Mutating a nanobody against HypA

The target is the hydrogenase maturation nickel metallochaperone HypA from the Parcubacteria group.

Target sequence: MHDIHVANKVYKLVLEYAQKTGLKIVKKVEIDLGSITEHGANISAENLEFNLKMLGRDFFPDDVQINISKVTGSDWKLVSISGD

Starting nanobody, numbered sequentially like the target: QVQLVESGGGLVQAGGSLRLSCAASGFTMSGLDVWWYRQAPGKEREWVAAIGGRSNSTWYADSVKGRFTISRDNAKNTVYLQMNSLKPEDTAVYYCNVLERLTPNIIRFYWGQGTQVTVSA

The two are predicted to dock like this:
């Protein structure tokens, strides 16, 4: 299962917008996740959260909140970021 | 319902023009920063143009400068991207994105579904 590709795209987007908006610390990320298939299986919210935390372990605080809502459709969206 | 809807894409020959629209419903776009991005198959998303929320200030990627013009019509709650002198390299799905700072610390994003632009040689 290669859901790291979606997680990498989400992580790069969070980094880009944290920089553009001047957030020095991202404490919460909200994501809508549709039905995205890699290697014949849908990417789960749990696997996406795990991969995001691993990709961002030097960036996110230890207590980062990564909230993923399953939605209809076949794409993902970054809904919000918050922090300091 | 809160939505951003892009429209105006299509097939055009190289050297042609298209006007894209990004229309908001369920929220007011006036005063918010609006960005156009594009993404070709198998490539990373690329920033194209931006218009400042309160100002008429506009910014463009080097690859489209002089050919593309972004504008805003607050009465129609819509942002436009006028694309002139189109090249095959401009072929992509075009997305608009609106950023709303709900508080100094909370950023909400609005995304459209995209509109396909195809430029034939």

Every structure and outcome here is predicted by computation, not measured in an experiment.

Our first candidate carries Leu99Val, Arg108Thr and Phe109Ile, all in the nanobody's CDR3 loop. Here's the deal: it is predicted to bind worse. Val99 still touches the target's helix at Tyr17, and position 108 only grazes the target either way. But Phe109 lay against the target's Tyr17 and its strand from Leu78 to Ile81, whereas Ile109 keeps only Tyr17, Leu78 and a backbone hydrogen bond to Val79. A broad ring probably fills this space better.

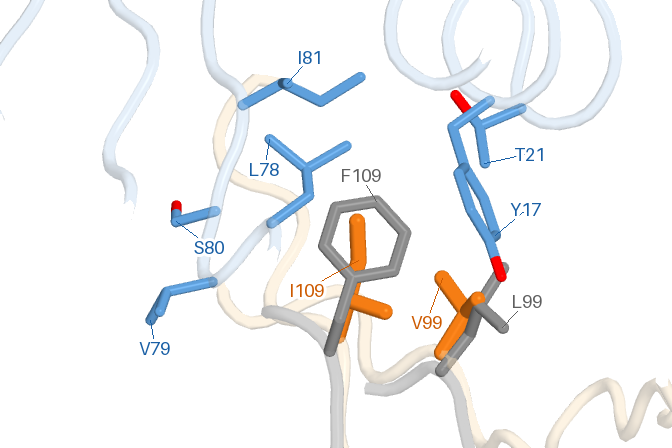
Phe109Ile and Leu99Val near the target's Tyr17 and Leu78 to Ile81, with old side chains gray, new ones orange and target residues blue. Here and below, any dashes link polar atoms that lie close in one sampled model; the text follows the consensus of the predictions, so the two can differ.

The Asn97Trp, Arg108Glu and Phe109Tyr variant shows far poorer predicted binding than the starting design, which remains the current lead. It has no reliable placement on the target. Asn97 in CDR3 had hydrogen-bonded to the target's Tyr17, and bulky tryptophan may crowd that spot, though any of these mutations could contribute.

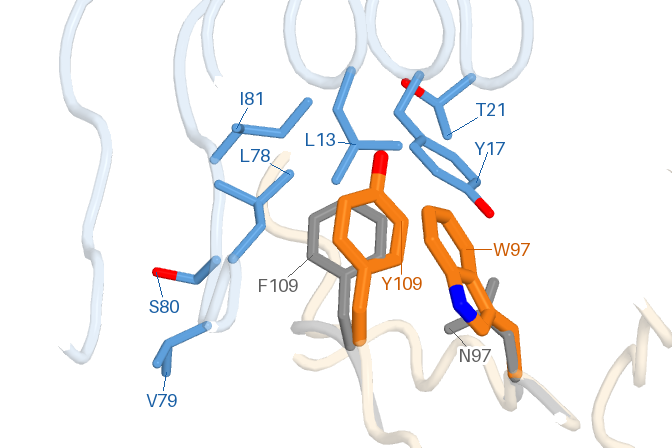
Phe109Tyr and Asn97Trp, laid onto the earlier pose near the target's Leu13, Tyr17 and Leu78.

With Trp35Ser, Arg101Thr and Ile107Leu, the next candidate is expected to lose much of its affinity. Again, no dependable complex emerges. In the lead, CDR1's Trp35 rests against the target's Lys20, Arg101 hydrogen-bonds to the backbone of its Thr21, and Ile107 touches its Thr21 and Ile81. Shortening the first two side chains and reshaping the third may loosen the hold on the helix.

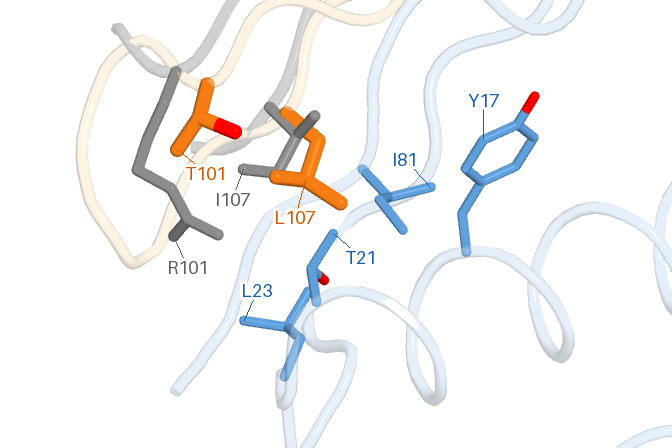
Ile107Leu and Arg101Thr beside the target's Thr21, Leu23 and Ile81.

As a result of Asn105Thr, Ile107Leu and Phe109Asp, predicted affinity falls sharply, and the binding arrangement is uncertain. In the lead, these positions pair backbone to backbone with the target's Gly83, Ile81 and Val79, as in a beta sheet. Putting charged aspartate into the largely nonpolar space around Phe109 is plausibly costly.

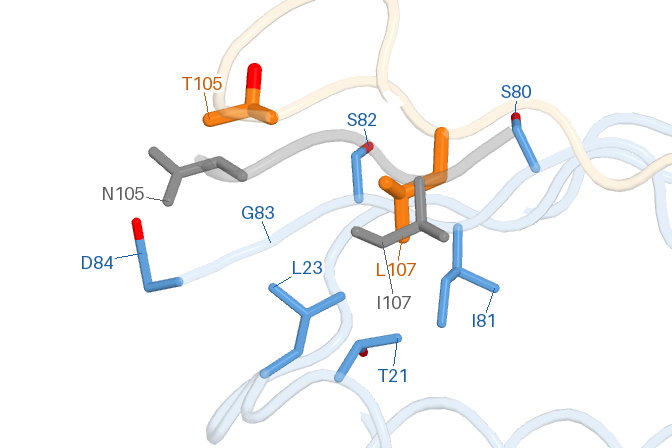
Asn105Thr and Ile107Leu, laid onto the earlier pose near the target's Ile81 and Gly83.

Here's the story with Trp35Gln, Arg108His and Phe109Tyr: predicted binding is about the same, and the lead stays. Yet the nanobody sits differently. Gln35 leaves the target's Lys20 for its Asn47, Phe50 and Asn51, His108 brushes its Met1 and His2, and Tyr109 hydrogen-bonds to its His5. This tie therefore says little about how these residues suit the original site.

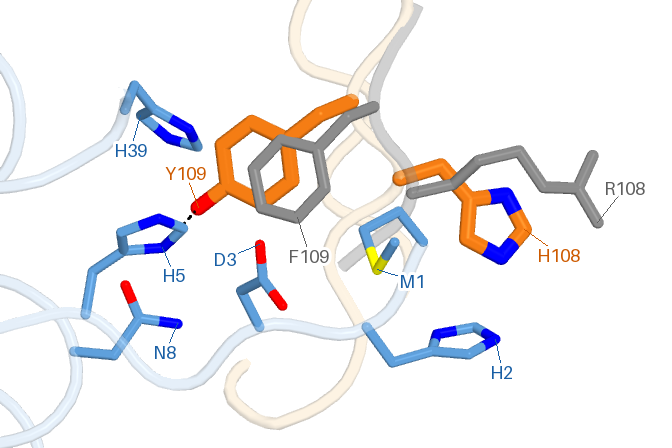
Phe109Tyr and Arg108His near the target's Met1, His2 and His5, with the old binder laid onto the new pose.

The Asp33Glu, Ile106Thr and Arg108His variant shows better predicted binding. Ile106 merely leaned on the target's Ser82, while Thr106 hydrogen-bonds to it. His108 bonds to the backbone of the target's Val79, which arginine hardly reached, and the nanobody's Ile107 picks up the target's Leu23. Position 33 in CDR1 makes no lasting contact before or after. Compact polar groups seem to suit this side of the strand, and all three mutations carry forward into the new lead.

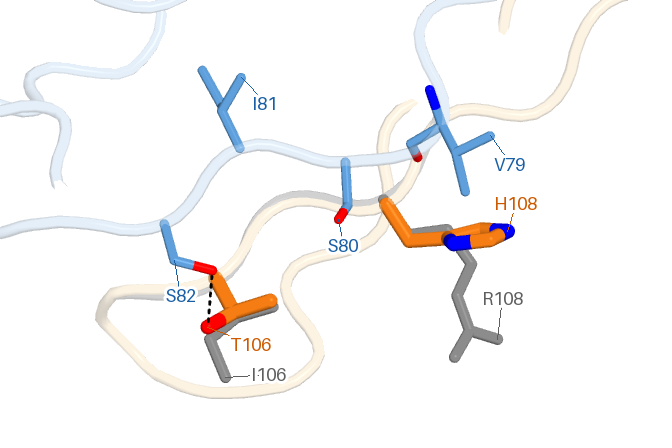
Ile106Thr and Arg108His along the target's Val79 to Ser82.

The Leu99Asn, Thr106Asp and His108Ala candidate is predicted to lose a great deal of affinity, with no trustworthy pose. Alanine cannot make histidine's side-chain bond to the target's Val79, aspartate replaces the hydroxyl facing its Ser82 with a charge, and asparagine puts a polar group against its Tyr17. Each is a plausible liability.

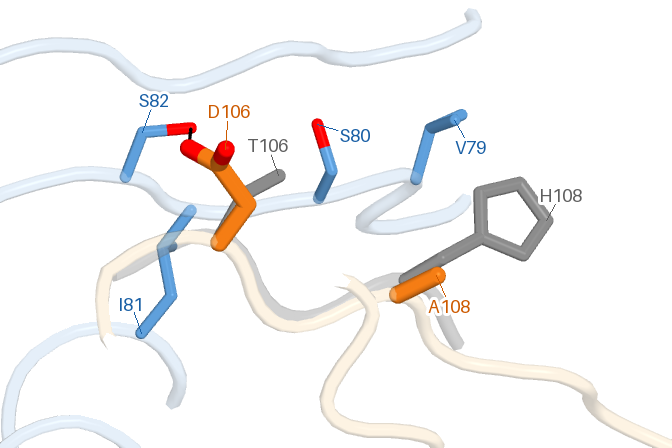
Thr106Asp and His108Ala beside the target's Val79 to Ser82.

With Asn97Asp, Pro104Arg and Asn105Gly, predicted affinity increases. Asp97 keeps the hydrogen bond to the target's Tyr17 and now nestles against it, although framework Tyr37 loses its own bond there. Arg104 just skims the target's Gly83. Gly105 gives up asparagine's contacts with the target's Gly83 and Asp84 but preserves the backbone bond. The nanobody's Arg101 also settles against the target's Thr21, and its Trp111 against Leu78. Perhaps glycine's flexibility helps the loop seat itself. This becomes the current lead, with all three mutations.

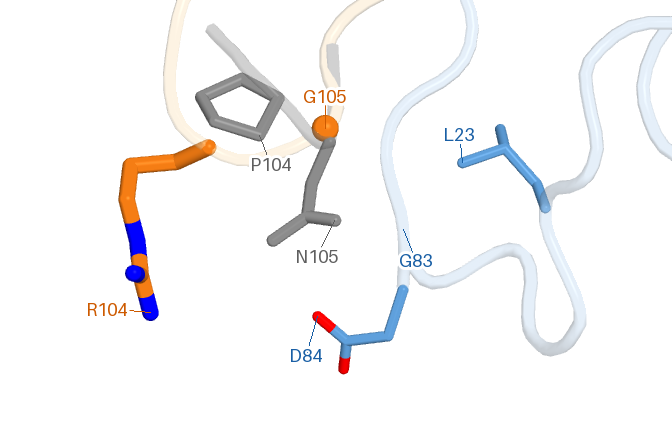
Asn105Gly and Pro104Arg near the target's Leu23, Gly83 and Asp84.

So here's the deal with Gly31Lys, Glu33Asp and Gly105Asn: the candidate is predicted to bind far worse. Neither CDR1 position holds a steady contact, before or after. Asn105 adds hydrogen bonds to the target's Gly83 and Asp84, while the nanobody's Arg101 no longer leans on the target's Thr21. The contacts don't readily explain so large a drop, and extra hydrogen bonds evidently guarantee nothing.

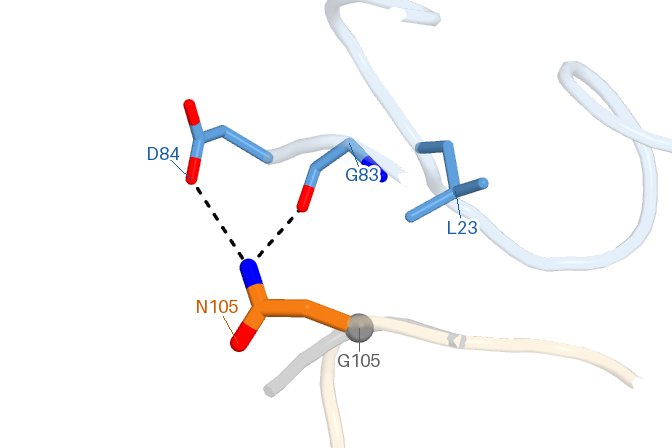
Gly105Asn near the target's Leu23, Gly83 and Asp84.

The Asp97Met, Gly105Val and Ile107His variant shows much poorer predicted binding and finds no convincing placement. Methionine gives up aspartate's hydrogen bond to the target's Tyr17, valine restricts the backbone at 105, and histidine brings a polar ring to where isoleucine met the target's Thr21 and Ile81. We cannot separate their effects.

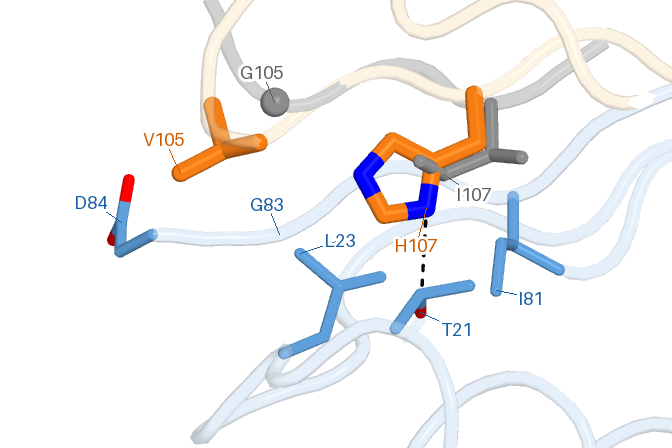
Ile107His and Gly105Val near the target's Thr21, Ile81 and Gly83.

The Leu99Val, Gly105Asn and Phe109Leu candidate is expected to shed much of the lead's affinity. Val99 still meets the target's Tyr17, and Asn105 again bonds to its Gly83 and Asp84. Leu109, like isoleucine earlier, misses the target's Ser80 and Ile81. The nanobody's Arg101 and Trp111 also lose their close fit with the target's Thr21 and Leu78. This again hints that phenylalanine's reach matters, although Val99 accompanies both tests.

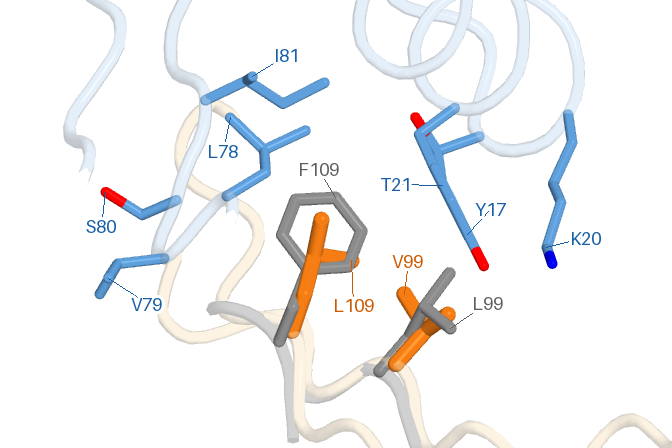
Phe109Leu and Leu99Val near the target's Tyr17 and Leu78 to Ile81.

Following Arg101Leu, Gly105Tyr and Phe109Tyr, predicted affinity drops steeply, and the pose is unresolved. Leucine cannot donate arginine's hydrogen bond to the backbone of the target's Thr21. The tyrosines add bulk at 105 and a hydroxyl at 109, either of which might disturb pairing with the target's strand.

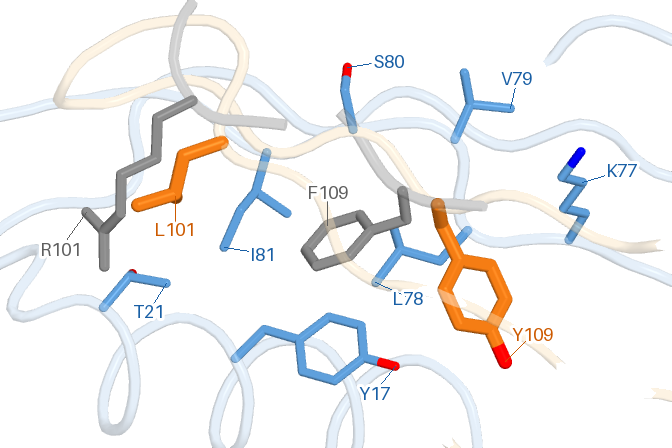
Phe109Tyr and Arg101Leu near the target's Tyr17, Thr21 and Leu78.

Here's how it goes with Leu99Met, Arg104Leu and Gly105Tyr: predicted binding is far worse. Met99 stays against the target's Tyr17, Leu104 grazes its Leu23 instead of Gly83, and Tyr105 covers its Gly83 and Asp84. Meanwhile, the nanobody's Trp35 slips off the target's Tyr17, and Arg101 again stops resting on Thr21. A side chain at 105 may gain local contact at the expense of the fit along the helix.

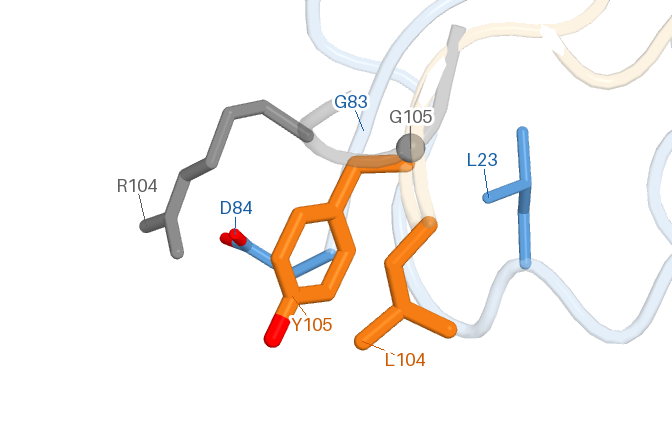
Gly105Tyr and Arg104Leu near the target's Leu23, Gly83 and Asp84.

The Leu99Thr, Arg101Glu and Ile107Trp variant shows far weaker predicted binding. Thr99 trades contact with the target's Tyr17 for a hydrogen bond to its Lys20, and Glu101 lets go of its Thr21. Trp107 keeps the backbone pairing but lies against the target's Thr21 and Leu23 rather than Ile81. The nanobody's Trp35 and Tyr37 also lose helix contacts. Despite small gains elsewhere, uncovering the target's Tyr17 is probably expensive.

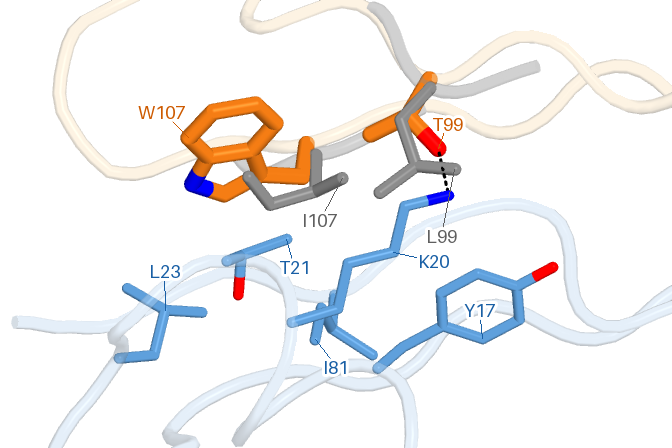
Ile107Trp and Leu99Thr near the target's Tyr17, Lys20, Thr21 and Leu23.

With Ile107Ser, His108Lys and Phe109Trp, the candidate will, by prediction, lose substantial affinity. No credible complex forms in the model. Serine removes nonpolar surface facing the target's Ile81, flexible lysine replaces the ring bonded to its Val79, and tryptophan may overfill the space beside its Tyr17.

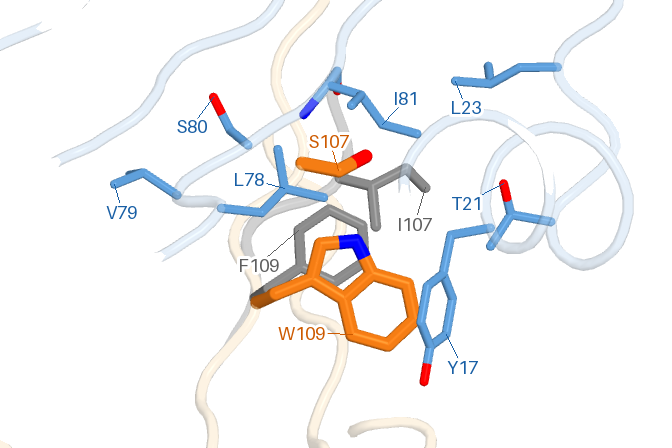
Phe109Trp and Ile107Ser, laid onto the earlier pose near the target's Tyr17, Thr21 and Ile81.

After Gly52Glu, Gly53Ala and Asp97Asn, predicted affinity roughly holds, so the lead is unchanged. The two CDR2 positions stay without regular contacts, and Asn97 meets the target's Tyr17 just as aspartate did. A few contacts disappear, including the salt bridge from framework Glu44 to the target's Lys12. Position 97 seems to need a small hydrogen-bonding group more than a charge.

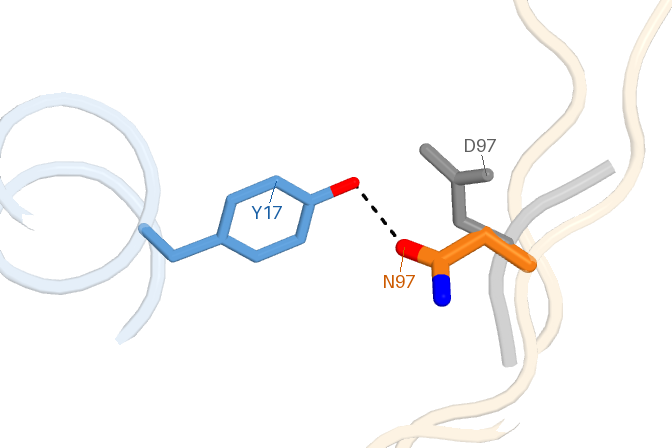
Asp97Asn beside the target's Tyr17.

And here's the deal with Met29Ile, Gly52Ile and Ile107Val: this candidate is predicted to bind better. Positions 29 in CDR1 and 52 in CDR2 have no persistent target contact in either form. Val107 keeps the backbone bond to the target's Ile81 and still touches Thr21, but loses isoleucine's snug contact with Ile81. The contacts don't explain the gain, though valine shares isoleucine's strand-friendly branching. All three mutations are kept.

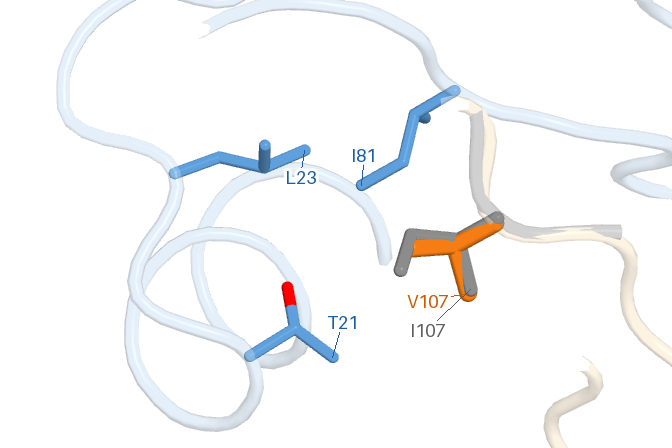
Ile107Val near the target's Thr21, Leu23 and Ile81.

That candidate is the best overall, with a confidently modelled interface and far better predicted binding than the start. It combines Met29Ile, Asp33Glu, Gly52Ile, Asn97Asp, Pro104Arg, Asn105Gly, Ile106Thr, Ile107Val and Arg108His.

Final sequence: QVQLVESGGGLVQAGGSLRLSCAASGFTISGLEVWWYRQAPGKEREWVAAIIGRSNSTWYADSVKGRFTISRDNAKNTVYLQMNSLKPEDTAVYYCDVLERLTRGTVHFYWGQGTQVTVSA

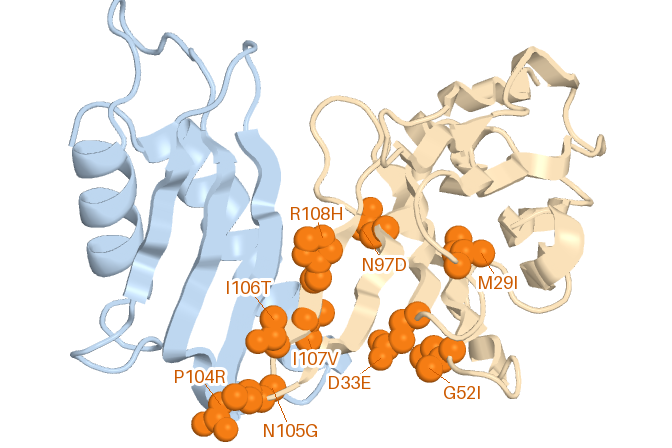
The whole final complex, with the target pale blue, the binder pale orange and side chains that differ from the start as orange spheres.

So what does this target want? The predictions favor a CDR3 that pairs with the target's strand, through backbone bonds from binder positions 105, 107 and 109 to Gly83, Ile81 and Val79. Along that stretch they favor glycine at 105, a small branched hydrophobe at 107 and phenylalanine at 109, alternating with polar Thr106 and His108, which bond to the target's Ser82 and Val79.

On the helix, they favor surrounding the target's Tyr17 with the binder's Trp35, Tyr37, Leu99, Phe109 and Trp111, with aspartate or asparagine at 97 as its hydrogen-bond partner. The binder's Arg101 holds the target's Thr21, and its Glu44 pairs with the target's Lys12.

Because mutations always came in groups, the warnings are inferences too. The predictions argue against bulk at binder positions 97 and 105, against leucine, polar residues or large rings at 107, and against replacing Leu99, Arg101 or Phe109. Above all, they disfavor adding contacts at the tip of the loop while loosening the hold on the target's Tyr17 and Thr21.